User: The target is a histidine phosphatase family protein from Eubacteriales.

Target sequence: MKIRLFLIRHGKTKENEENRYIGSTDSGLSEGGAEEIRRNVQQDIYPQNPDIVFSSPLKRCLDTAGIIFPSRDIVVLSELKEIDFGIFEGKNHSELDGLKSYQKWIDSGGKTTIPEGESIRAFTKRTLEGIRHLEDCCNRQFEARGKSSREEIDAALICHGGTIMALRSALEKGDYFDYMTENGACHMVEL

Starting minibinder: MKLTNEDMKELYKKFIKENGEKIKSMKFKEIAKLMKEFIIESGYGDQLEETFRKFKVLNWGMM

Here is the predicted structure of the unmutated complex.
Amino acid sequence: MKIRLFLIRHGKTKENEENRYIGSTDSGLSEGGAEEIRRNVQQDIYPQNPDIVFSSPLKRCLDTAGIIFPSRDIVVLSELKEIDFGIFEGKNHSELDGLKSYQKWIDSGGKTTIPEGESIRAFTKRTLEGIRHLEDCCNRQFEARGKSSREEIDAALICHGGTIMALRSALEKGDYFDYMTENGACHMVEL
Amino acid sequence: MKLTNEDMKELYKKFIKENGEKIKSMKFKEIAKLMKEFIIESGYGDQLEETFRKFKVLNWGMM
């Protein structure tokens, strides 16, 4: 069984529009963010009928899933929530200027643990555990389908910028920050 | 000759001052190209990869 996983980054929140860190903060989509997702649906950039739809538990992802897949059951995987930015939550880089822990984080290339938050390493480990659980869900659905000529399962995952960076850098053995992805974009990976 | 942490912050602020509005509508690969060109034009081409990595981390907060 092969999984085609369609990674969809949630639409914009107000924090995204204001260049503020948002991880654990549970904001929903802005009006503009929701409108962009609706336009993207009209442009057919999302999978039409995936076998299963997963989402992060955070409101911005559930809002996005509700626009793209309005009548679908959504499987929520808590391990796939965004990196916790801790004390950086809700702030832009100008407001964090002069904070020693922010300077350390920048200087390390994002590798230090954010106070009250997560390091990229810990976040990536948690994300990969969530993907393993996603794979288990896909396998159970494949087996419940019975004997079929299709050997593939199509899954959609509405998730975050950090999630896509963590997963793709691990799969493609690349640099975490080479996989930055726009809000509402869709990228397929094979598991 | 080596870019200090304070020089790095000043360089990034200058990049945003000159390009901040237009990069809001750009794809990341276009932004990445613009960042690299800016770093080279500012005289830090011999530190391009390190400087670019730090720019990417700073830019993550703008996503």
């Amino acid at each position: 069984m092969k999984i085609r996983l369609f990674l969809i980054r949630h639409g914009k929140t107000k924090e995204n529009e204001e260049n503020r860190y948002i991880g654990s903060t549970d904001s929903g989509l802005s009006e503009g963010g929701a409108e962009e997702i609706r336009r993207n649906v009209q442009q057919d950039i999302y999978p039409q009928n995936p076998d299963i739809v997963f989402s992060s538990p955070l409101k911005r992802c559930l809002d996005t899933a509700g626009i793209i897949f309005p009548s679908r059951d959504i499987v929520v995987l808590s391990e796939l929530k965004e990196i916790d930015f801790g004390i950086f939550e809700g702030k832009n880089h100008s407001e964090l200027d002069g904070l020693k822990s922010y300077q350390k984080w920048i200087d390390s290339g994002g590798k230090t643990t954010i106070p009250e938050g997560e390091s990229i390493r810990a976040f990536t480990k948690r994300t990969l555990e969530g993907i393993r659980h996603l794979e288990d869900c896909c396998n159970r659905q494949f087996e419940a389908r019975g004997k079929s000529s299709r050997e593939e399962i199509d899954a959609a995952l509405i998730c975050h910028g950090g999630t896509i960076m963590a997963l793709r850098s691990a799969l493609e053995k690349g640099d975490y920050f080479d996989y930055m992805t726009e809000n509402g974009a869709c990228h397929m990976v094979e598991l | 000759m080596k870019l200090t942490n304070e020089d790095m912050k000043e360089l990034y602020k200058k990049f945003i001052k000159e390009n901040g509005e237009k990069i809001k509508s750009m794809k990341f690969k276009e932004i990445a190209k613009l960042m690299k060109e800016f770093i080279i034009e500012s005289g830090y081409g011999d530190q391009l990869e390190e400087t670019f990595r730090k720019f990417k981390v700073l830019n993550w907060g703008m996503m």

Model: Every structure and effect described here is computed by a prediction model rather than measured.

User: In the first trial, with K24R and V57I in the binder, is binding tightened or loosened?

Model: Seemingly neither, as modelled. K24, in helix 1, has no lasting target contact, while V57, in helix 3, nestles against the target's W105, I106, G109 and F177. Both substitutions are conservative, but the variant's placement is too uncertain to describe its contacts. The starting design remains the current lead.

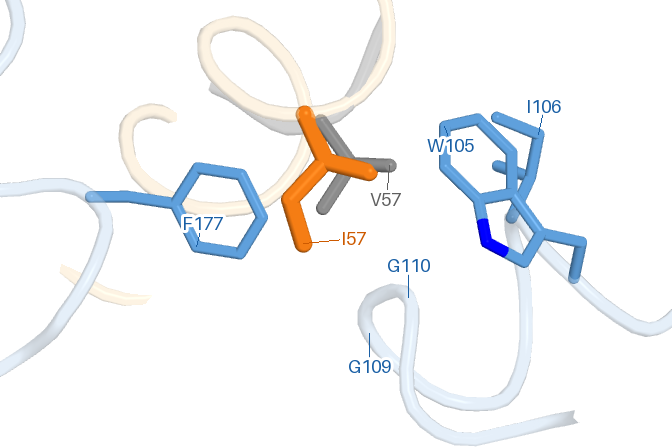
V57I beside target W105, I106, G109 and F177, with the old side chain gray, the new one orange and target residues blue. In every panel, a dashed line is a polar contact in that particular model; the text counts only contacts that most of the models share.

User: Does K13N with F28A represent an improvement?

Model: No; predicted binding is neither better nor worse. In helix 1, N13 trades a salt bridge to target D97 for a hydrogen bond to target H93. In helix 2, A28 loses the ring's contact with target M180 but keeps the backbone hydrogen bond to target E182. Neither substitution is kept.

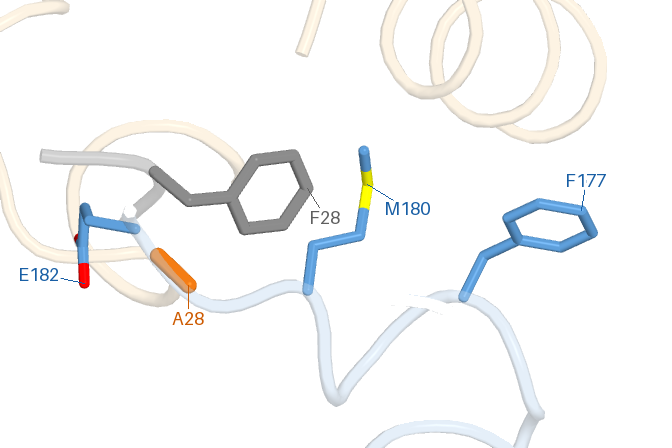
F28A near target F177, M180 and E182.

User: I only want variants that improve binding. Does F28N qualify?

Model: It doesn't; predicted binding is flat. No reliable pose emerges, but with alanine also tolerated, the ring's contact with target M180 appears dispensable.

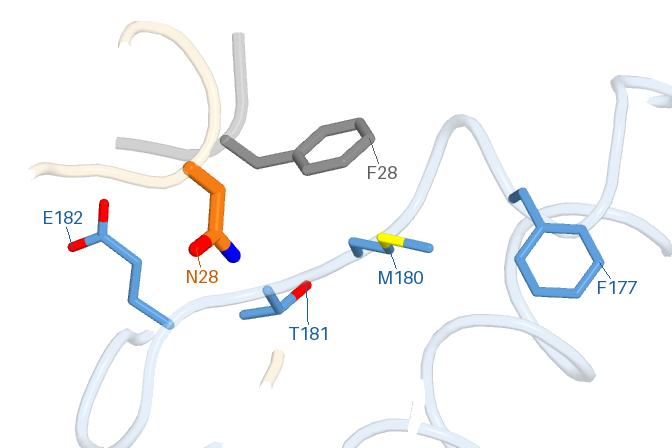
F28N near target M180, T181 and E182.

User: What is the expected affinity change for R53M?

Model: A predicted increase. R53, in helix 3, makes no consistent contact, whereas M53 lies against target G109. Glycine leaves its backbone exposed, which plausibly suits a flexible, nonpolar neighbor. Binder L58 also gains a backbone hydrogen bond to target H93. This becomes the current lead.

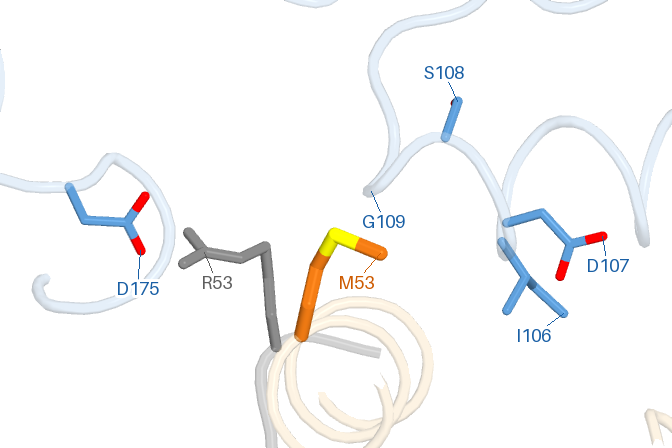
R53M near target I106, D107 and G109.

User: What consequence do K56I and W60E have for binding?

Model: Modelled binding becomes much weaker. In the current lead's helix 3, K56 forms a salt bridge with target D175 and touches F177, while W60 fills a hydrophobic pocket lined by the target's I83, F85, W105, I120, M165, Y176 and F177. The variant has no dependable pose. Burying a carboxylate there is probably costly, though the lost salt bridge may matter too.

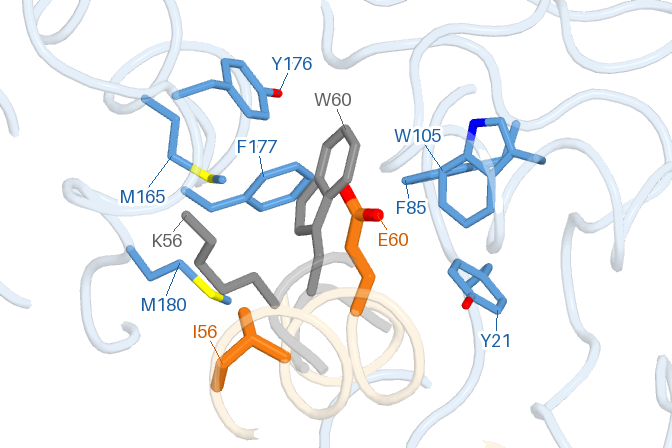
W60E and K56I with target F85, W105, M165 and F177.

User: What are K9Y and K24R likely to do to binding?

Model: Likely nothing. Binder K9, in helix 1, gives up a salt bridge to target D97 and a hydrogen bond to Q103; tyrosine instead rests on the target's H93 and D97, perhaps compensating. R24, like the lysine, stays unengaged. The current lead stands.

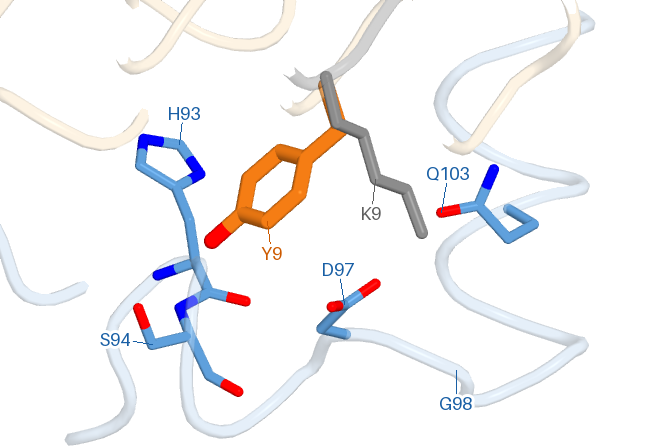
K9Y near target H93, D97 and Q103.

User: With Y12F and K56F, is binding tightened or loosened?

Model: Greatly loosened, by the look of the prediction, and the pose is unresolved. Binder Y12, in helix 1, only grazes target H93, while replacing K56 removes the charge that pairs with target D175. Both trials that make position 56 hydrophobic fare badly, suggesting that the lysine matters, though neither changes it alone.

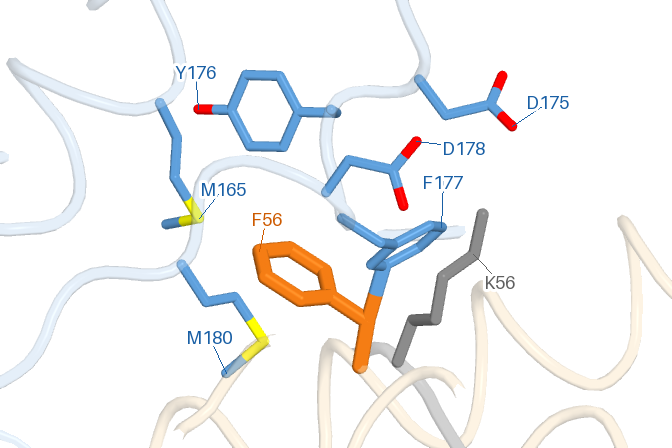
K56F near target D175, F177 and D178.

User: Does the variant with A32K and G61P represent an improvement?

Model: Yes, a large predicted improvement. In helix 2, A32 has no stable contact, but K32 reaches target D178 with a salt bridge and a hydrogen bond to its backbone. In helix 3, G61 only brushes the target, whereas P61 sits against its R20, Y21 and H93. Proline adds nonpolar surface and may stiffen the binder's end, though this trial cannot divide the credit. Both substitutions enter the current lead.

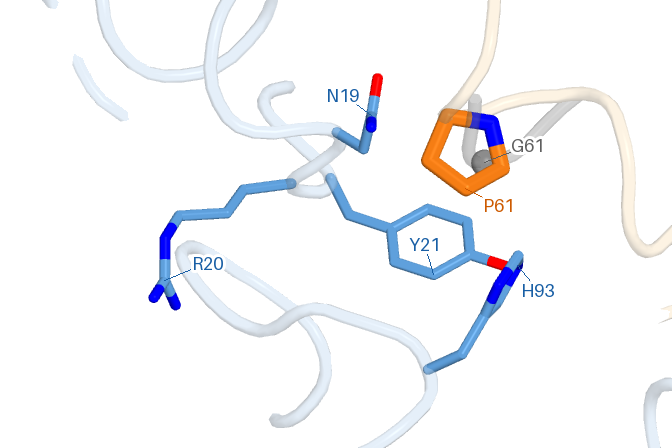
G61P beside target N19, R20, Y21 and H93.

User: Does V57L qualify as a gain in binding?

Model: It doesn't; predicted binding drops sharply. Leucine retains valine's partners, adds target G110 and makes a backbone hydrogen bond to target Y21. Elsewhere, however, binder K32 loses its salt bridge to target D178, and binder K9 its hydrogen bond to target Q103. Since isoleucine was tolerated earlier, the site may prefer a beta-branched shape, with leucine nudging the binder out of position.

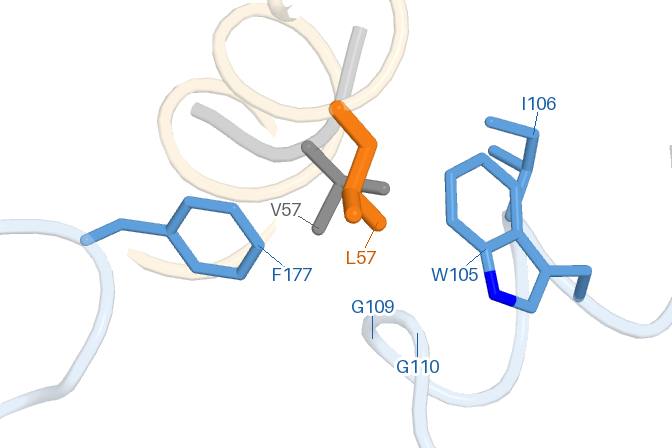
V57L against target W105, I106, G109, G110 and F177.

User: What affinity change is expected for P61Q?

Model: A large predicted decrease. Glutamine still touches the target's Y21 and H93 and hydrogen-bonds to the H93 backbone, but loses R20. The binder's L58 and M62 also lose interactions with H93. This single substitution shows that proline matters in the model, perhaps by holding its neighbors in place.

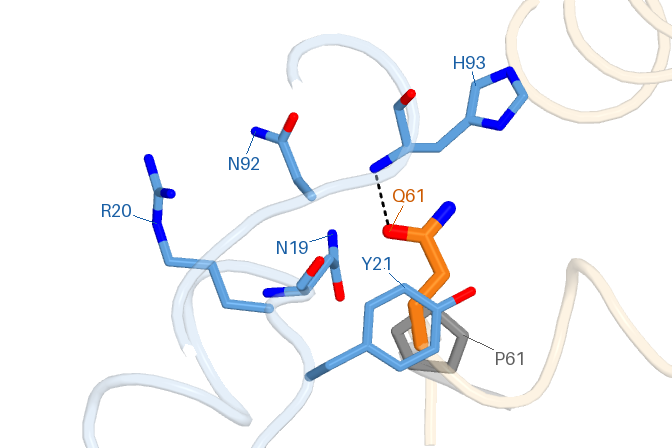
P61Q beside target R20, Y21 and H93.

User: What consequence do N59E and M62Q have?

Model: Predicted binding becomes far weaker. In helix 3, N59 leans on target M180, and M62 on target N19 and H93. The variant cannot be placed with confidence. A new charge beside methionine or the loss of nonpolar contact could each be responsible.

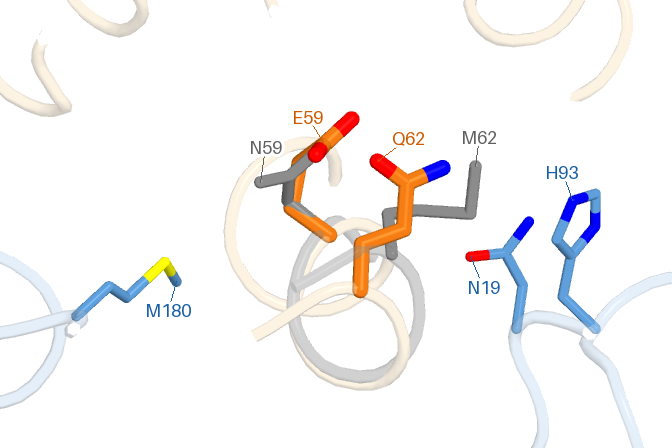
M62Q and N59E near target N19, H93 and M180.

User: What are N59F and W60L likely to do?

Model: Likely enhance binding. F59 only skims target M180. L60 keeps the pocket contacts with the target's F85, M165 and F177 and adds M180, while giving up I83, W105 and Y176. A smaller hydrophobic residue may seat more comfortably, but the contacts don't clearly explain the gain or assign it to either substitution. Both join the current lead.

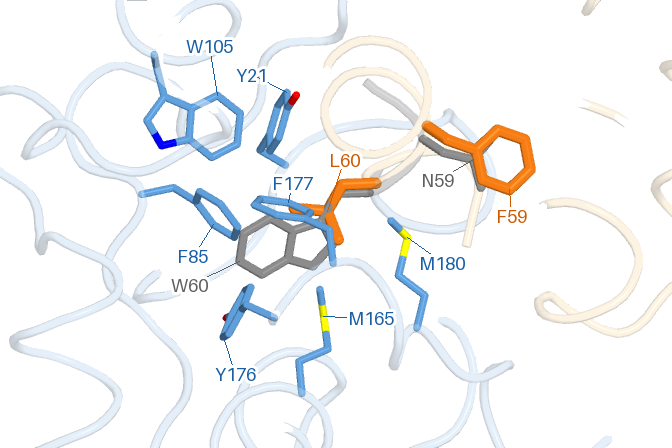
W60L and N59F with target F85, M165, F177 and M180.

User: With K54Y, is binding tightened or loosened?

Model: Apparently neither, in the model. K54, in helix 3, lies against the target's I106 and D107 and forms a salt bridge with D107. Tyrosine keeps both contacts and hydrogen-bonds to the target's Q103 and D107, seemingly an even exchange. Lysine stays.

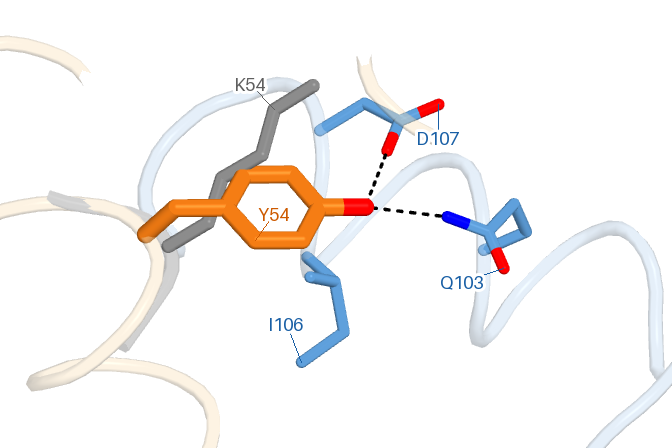
K54Y beside target Q103, I106 and D107.

User: Is K32A with M63K an improvement?

Model: No; computed binding is about the same. A32 loses every interaction with target D178. At the binder's tail, K63 keeps target M180 but loses T181, E182 and the backbone hydrogen bond to target R9. That such losses are tolerated hints that P61 supplied more of the earlier gain than K32 did. The current lead is unchanged.

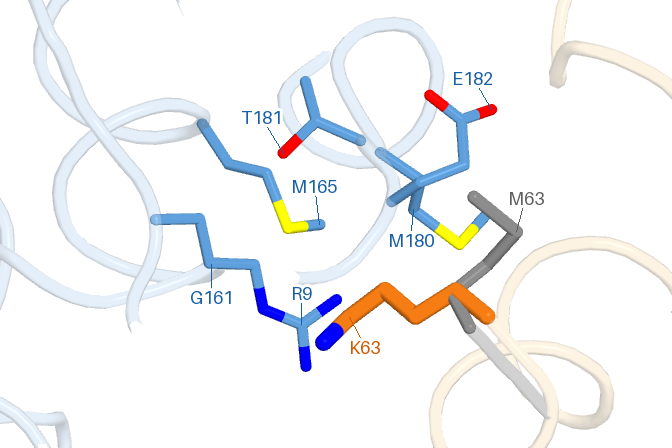
M63K near target R9, M180, T181 and E182.

User: Does N5L with L60N qualify as a gain?

Model: It doesn't; predicted binding goes down. In helix 1, L5 touches target Q103 just as asparagine does. N60 keeps the target's F177 and M180 but loses F85 and M165. A polar amide in this greasy pocket is the likelier cause, although the two substitutions aren't separated.

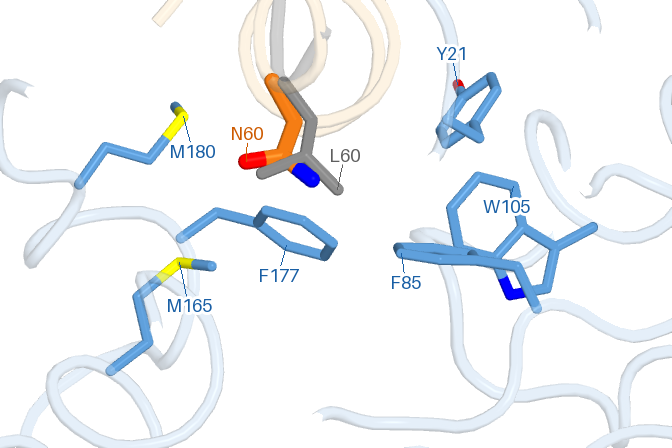
L60N with target F85, M165, F177 and M180.

User: Which design is best overall, and what does this target want?

Model: The best carries A32K, R53M, N59F, W60L and G61P, and is predicted to bind far better than the start.

Final sequence: MKLTNEDMKELYKKFIKENGEKIKSMKFKEIKKLMKEFIIESGYGDQLEETFMKFKVLFLPMM

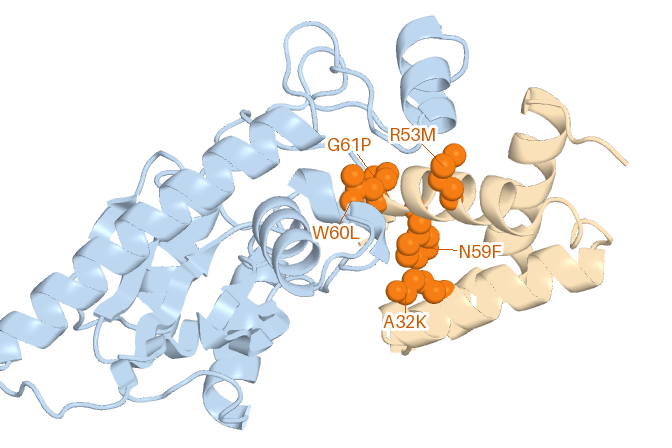
The final complex, with the target pale blue, the binder pale orange and side chains that differ from the start as orange spheres.

The predictions favor an interface carried mainly by the binder's helix 3. Position 60 suits a hydrophobic residue, leucine in the best design, against the target's F85, M165, F177 and M180. Position 57 suits valine, or possibly isoleucine, against the target's W105, I106, G109 and F177. Proline is favored at 61 beside target Y21, methionine at 53 over target G109, and probably lysine at 56 facing the target's D175 and D178. Binder positions 9, 13, 24, 28, 32, 54 and 63 appear more forgiving.

The predictions argue against leucine at 57 and glutamine at 61. On the weaker evidence of paired substitutions, they also disfavor polar or charged residues at 60, hydrophobic replacements for K56, and N59E combined with M62Q.